# Minibinder mutants against a bacterial DUF2267 domain-containing protein

The target was a bacterial DUF2267 domain-containing protein.

Target sequence: MSALGLKVIDEAAHQTNIWVNAVNDAIGWDHKQRAYRLLRGVLHVLRDHLSVDEAAQFGAQLPVLIRGIYYEGWNPSKTPVKIRKADEFIAQLQRYFDPDPLGDAPQAVAAVLKVLREHVSGGEMQDVESAFTTDVRKLFG

Starting binder sequence: GEAKRRRNLTILAGVIRLFMQSLAHSAEKQDDSPEVIDLADRLADALMSVIFDYAGGDIDPDHVREFESVFAQLMAH

The two are predicted to dock like this:
């Protein structure tokens, strides 16, 4: 691996840690692996609700390793999965926390959205959030 | 020191390369079975453990072995 390639990998790991630490700090769990699963779960539920074009536009603003996680398991032929109610969003997210479910799922969703708004352009976040109903957007804080 | 940082970075680069292979493999196979989904989830979890270790300055060899074990199982599908 060239010195430039190793620098790119180091930076990718650095950006990944920044995002996971930000989620961990926002939720207050002091548990990086669980904060990572929260980030991943929220990203997947958002991704699956978006059209293919919307999902690609949002994904383009994620750091490269977070983007890889965001795309993993994506089947665009089965999207968008229509989510109309906050309870549906939460039910999809809880699937990532079996057997240790989220206690306060709205708080957890809001924590991730706060981090996303801090790192993703305001215009892109507005586009993503606008794809959801008013009921679901209440989770976003 | 620097020799350790280089070893850790080389390990991380290798793990990331394998992870990228798994993404290409999954895109080609398009296998949605619960078993493959579970392996993909576990692989990402194992990747994150190695990334967290790297940031802490010391990669736990058990986390690398877990990554490699899950990778081998996933690629066999």

All structures and binding effects described here were predicted by a model, and none was measured experimentally.

## 1. Leucine 9 to valine

Mutating binder leucine 9 to valine was predicted to spare affinity for the target. In helix 1, Leu9 had touched target Leu6, Ile9 and Asp10. The shorter valine lost Asp10 but retained both hydrophobic partners, which apparently sufficed. The parent sequence was kept.

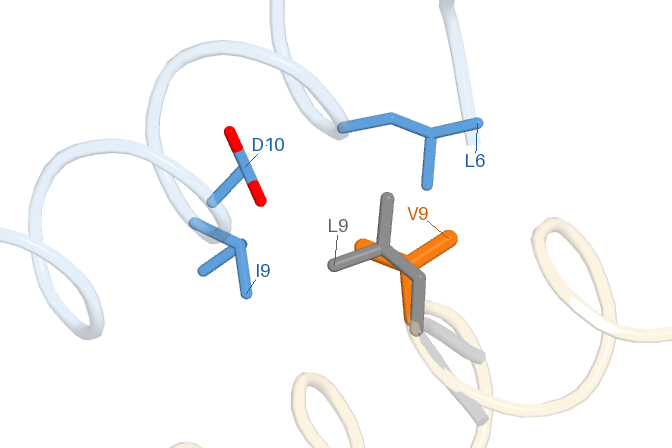
Leucine 9 to valine, with the old side chain gray, the new one orange, and target Leu6, Ile9 and Asp10 blue. Dashes in these pictures mark polar contacts in a single prediction; the description keeps to bonds found in a majority of the models.

## 2. Phenylalanine 52 to tyrosine

Relative to the parent sequence, phenylalanine 52 to tyrosine was modelled as detrimental to binding. Both rings lay against target Val20, Lys32 and Gln33 from helix 2, and tyrosine added a hydrogen bond to the Lys32 backbone. That bond may not have repaid the cost of desolvating the hydroxyl, and binder Met48 also lost target Ile69. Phe52 stayed.

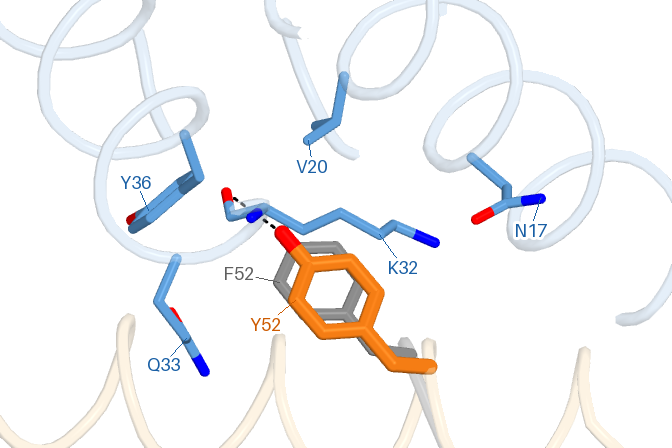
Phenylalanine 52 to tyrosine, beside target Val20, Lys32 and Gln33.

## 3. Isoleucine 16 to tyrosine

The isoleucine 16 to tyrosine mutant looked, in the prediction, like a better binder than the parent sequence. This helix 1 position met target Ile9 and Leu65 before and after, so no new partner explained the gain. The broader ring may have covered them more fully. Tyr16 was carried forward.

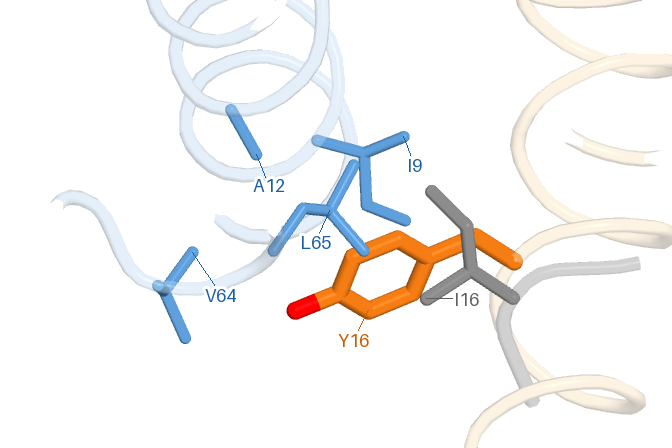
Isoleucine 16 to tyrosine, beside target Ile9 and Leu65.

## 4. Methionine 20 to phenylalanine

The methionine 20 to phenylalanine mutation severely compromised predicted affinity. Met20 in helix 1 had only grazed target Leu65, whereas phenylalanine pressed against it. Elsewhere, binder Ile51 lost a backbone hydrogen bond with target Asn17. A rigid ring possibly shifted the binder where flexible methionine could adapt. Met20 was retained.

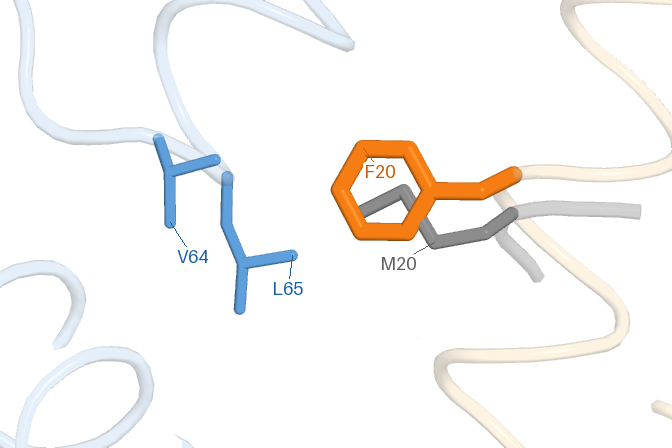
Methionine 20 to phenylalanine, near target Val64 and Leu65.

## 5. Leucine 23 to valine

Leucine 23 to valine was computed to benefit binding relative to the parent sequence. Leu23 had reached target Gly68 and Glu72, while valine touched only Gly68. However, binder Phe19 gained target Gly68 and Ile69, and binder Met20 gained target Val64, suggesting that a smaller residue let helix 1 settle closer. This mutant became the parent sequence.

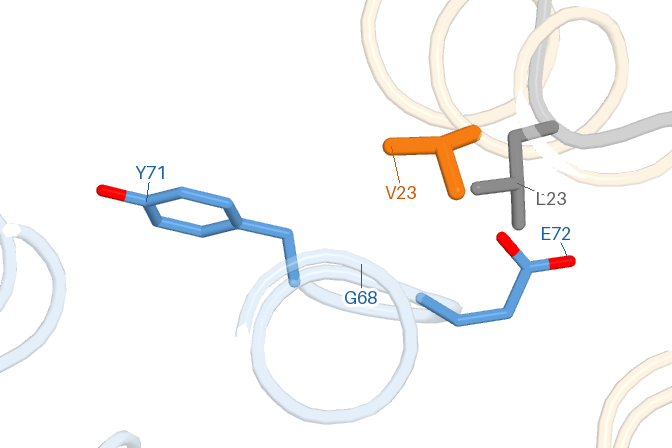
Leucine 23 to valine, near target Gly68, Tyr71 and Glu72.

## 6. Tyrosine 16 to isoleucine

The tyrosine 16 to isoleucine mutant was modelled as a far worse binder than the parent sequence. The reversion preserved contact with target Ile9 and Leu65, but binder Phe19, Gln30 and Asp32 lost interactions with target Leu65, Pro76 and Asn75, respectively. Tyrosine thus seemed to help seat the wider interface, and it was kept.

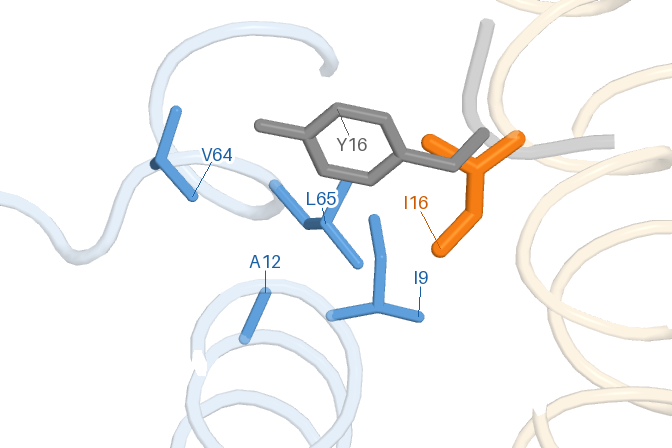
Tyrosine 16 to isoleucine, with target Ile9 and Leu65.

## 7. Phenylalanine 19 to arginine

The phenylalanine 19 to arginine mutation sharply reduced computed affinity. From helix 1, the ring had covered target Leu65, Gly68 and Ile69. Arginine exchanged these for a salt bridge with target Glu72, and neighbouring binder residues Met20 and Val23 lost contacts too. The charge pair was probably a poor substitute for nonpolar burial. Phe19 remained.

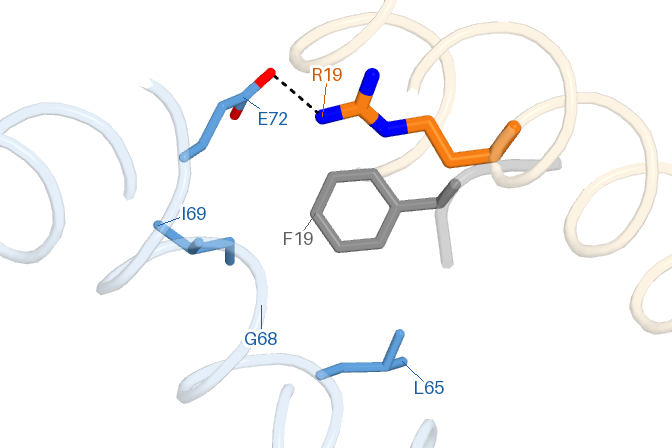
Phenylalanine 19 to arginine, with target Leu65, Gly68, Ile69 and Glu72.

## 8. Phenylalanine 52 to histidine

Against the parent sequence, phenylalanine 52 to histidine was predicted to be highly detrimental to binding. The mutant could not be placed reliably, so its contacts were unknown. Together with the tyrosine result, this suggested that the site formed by target Val20, Lys32 and Gln33 preferred a wholly nonpolar ring. The mutation was dropped.

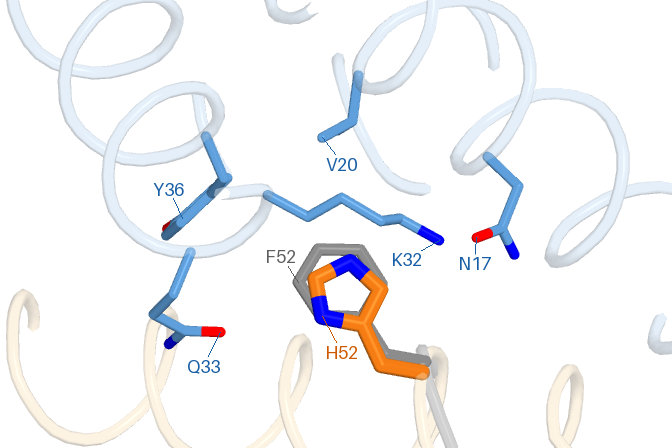
Phenylalanine 52 to histidine, overlaid on the parent sequence's pose near target Val20, Lys32 and Gln33.

## 9. Isoleucine 51 to valine

The isoleucine 51 to valine mutant appeared in the model to bind worse than the parent sequence. Valine still touched target Ala13 and Thr16 from helix 2, but binder Phe19 and Met20 lost target Leu65 while binder Leu47 gained it. Removing one carbon may have disturbed the packing shared by the two helices. Ile51 stayed.

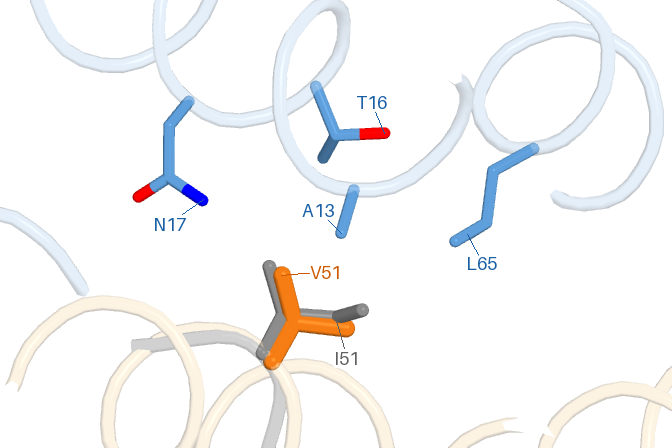
Isoleucine 51 to valine, near target Ala13, Thr16 and Leu65.

## 10. Alanine 55 to arginine

The alanine 55 to arginine mutation lowered predicted affinity. Ala55 in helix 2 had scarcely reached target Asn17. Arginine lay against that residue, hydrogen-bonded to target His14 and formed a salt bridge with target Asp10. These gains did not explain the decline, although immobilising and desolvating a long charged side chain can be costly. Ala55 was kept.

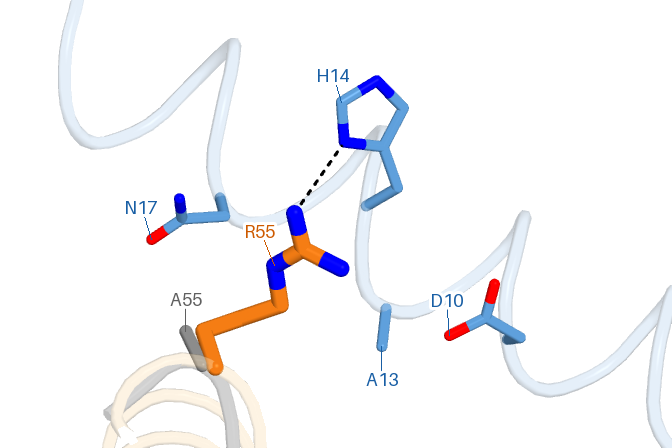
Alanine 55 to arginine, beside target Asp10, His14 and Asn17.

## 11. Alanine 44 to valine

Alanine 44 to valine was predicted to be beneficial for binding compared with the parent sequence. Alanine in helix 2 had only brushed target Tyr36 and Arg40, whereas valine engaged both, along with target Ile69. It probably filled spare room, outweighing the loss of binder loop contacts with target Asn75 and Pro76. Val44 joined the parent sequence.

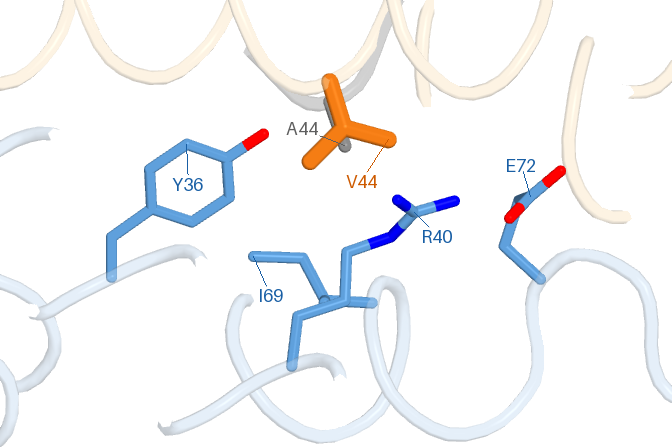
Alanine 44 to valine, among target Tyr36, Arg40 and Ile69.

## 12. Alanine 40 to arginine

As modelled, the alanine 40 to arginine mutant looked like neither a better nor a worse binder than the parent sequence. Alanine in helix 2 had made marginal contact with target Arg40 and Glu72. Arginine formed a salt bridge with Glu72 and touched target Gly73, but binder Ser26 lost its hydrogen bond to the Gly73 backbone, perhaps cancelling the gain. The mutation was not adopted.

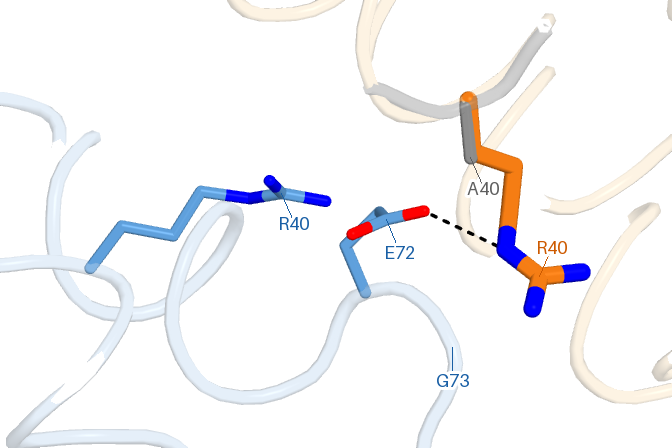
Alanine 40 to arginine, near target Arg40, Glu72 and Gly73.

## 13. Alanine 13 to phenylalanine

The alanine 13 to phenylalanine mutation greatly weakened modelled affinity. Binder Ala13 in helix 1 had rested on target Ile9. Phenylalanine also reached target Met1, but binder Phe19 lost target Leu65, and binder Met20 lost target Val64 and Gly68. The added bulk may have levered the helix away. Alanine was retained.

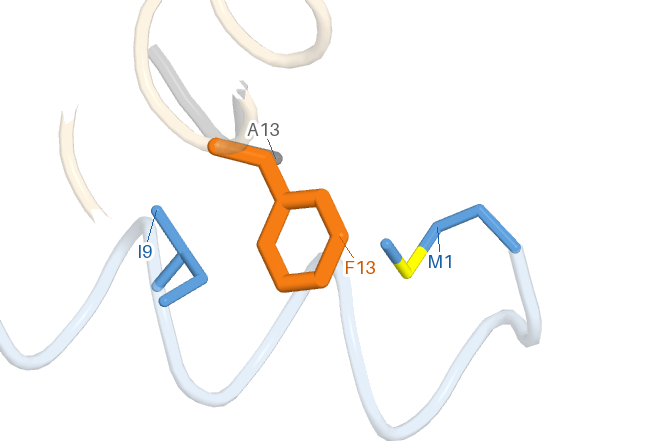
Alanine 13 to phenylalanine, beside target Met1 and Ile9.

## 14. Valine 44 to isoleucine

Valine 44 to isoleucine was computed to harm binding relative to the parent sequence. Isoleucine kept target Tyr36, Arg40 and Ile69 and added Glu72, but helix 1 contacts rearranged, with binder Met20 losing target Gly68 and binder Val23 losing target Tyr71. The site seemed underfilled by alanine and crowded by isoleucine. Val44 stayed.

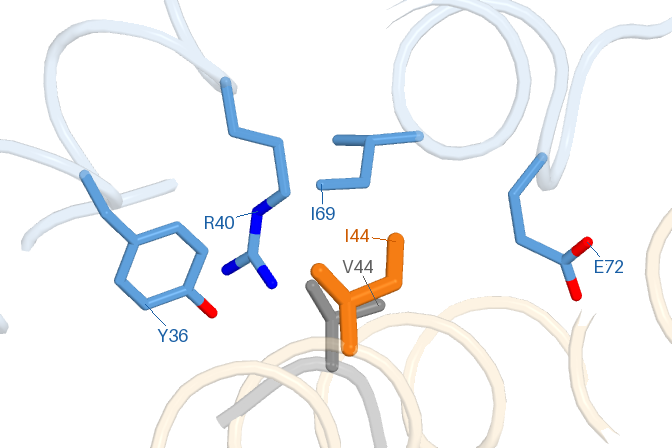
Valine 44 to isoleucine, among target Tyr36, Arg40, Ile69 and Glu72.

## 15. Alanine 13 to leucine

The alanine 13 to leucine mutant was predicted to be a much poorer binder than the parent sequence. No dependable bound structure emerged to show what replaced alanine's contact with target Ile9. As with phenylalanine, the likely problem was too little room. Leucine was set aside.

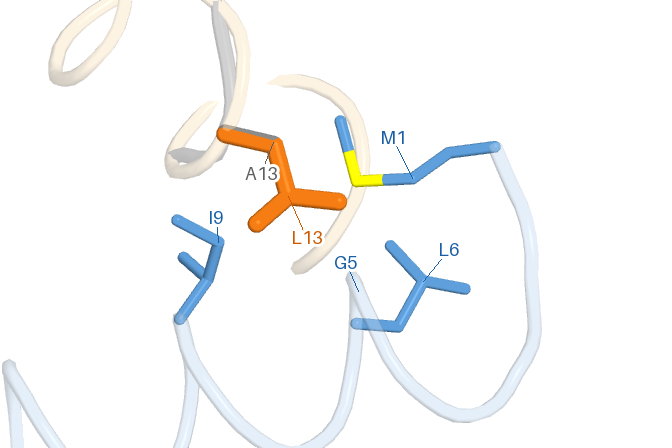
Alanine 13 to leucine, overlaid on the parent sequence's pose near target Met1, Gly5, Leu6 and Ile9.

## 16. Leucine 9 to arginine

The leucine 9 to arginine mutation left predicted affinity about the same. Arginine kept contact with target Leu6 and Asp10 but lost Ile9, and formed no salt bridge. Since valine had also been tolerated, this position appeared undemanding. The parent sequence was unchanged.

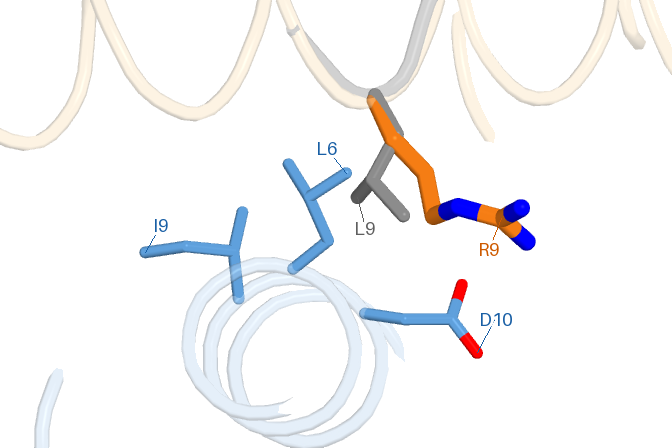
Leucine 9 to arginine, with target Leu6, Ile9 and Asp10.

## Final design and target preferences

The best design combined isoleucine 16 to tyrosine, leucine 23 to valine and alanine 44 to valine. It was predicted to bind far better than the starting sequence, with a confidently modelled interface.

Final binder sequence: GEAKRRRNLTILAGVYRLFMQSVAHSAEKQDDSPEVIDLADRLVDALMSVIFDYAGGDIDPDHVREFESVFAQLMAH

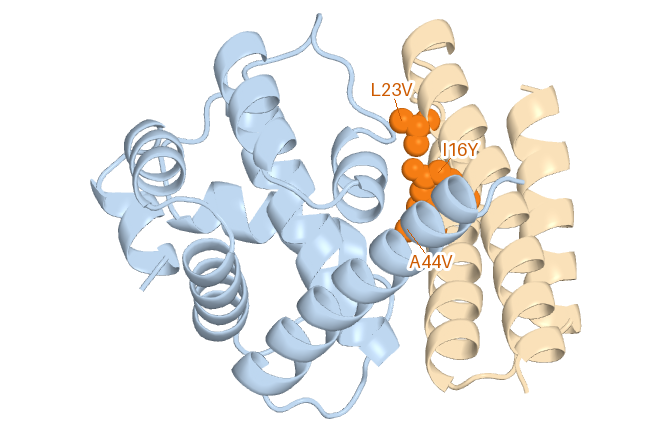
The final complex, with the target pale blue, the binder pale orange and side chains that differ from the start as orange spheres.

The predictions favored a closely fitted, largely nonpolar face spanning two binder helices. On helix 1, they favored aromatic Tyr16 against target Ile9 and Leu65, and Phe19 over target Leu65, Gly68 and Ile69. These were flanked by small Ala13, flexible Met20 and compact Val23, while position 9 was permissive.

On helix 2, they favored mid-sized Val44 among target Tyr36, Arg40 and Ile69, Ile51 against target Thr16 and Leu65, and nonpolar Phe52 beside target Val20, Lys32 and Gln33. Binder Asp32, Asp41 and Asp45 formed salt bridges with basic target residues, though their contribution was not tested.

The predictions disfavored bulk at binder position 13, a rigid ring at 20, going beyond valine at 44, shortening 51, polar rings at 52, and giving up the aromatics at 16 or 19. New arginine salt bridges from 19, 40 or 55 brought no predicted gain in binding, so matching side-chain size and shape to this target appeared more useful than adding charge pairs.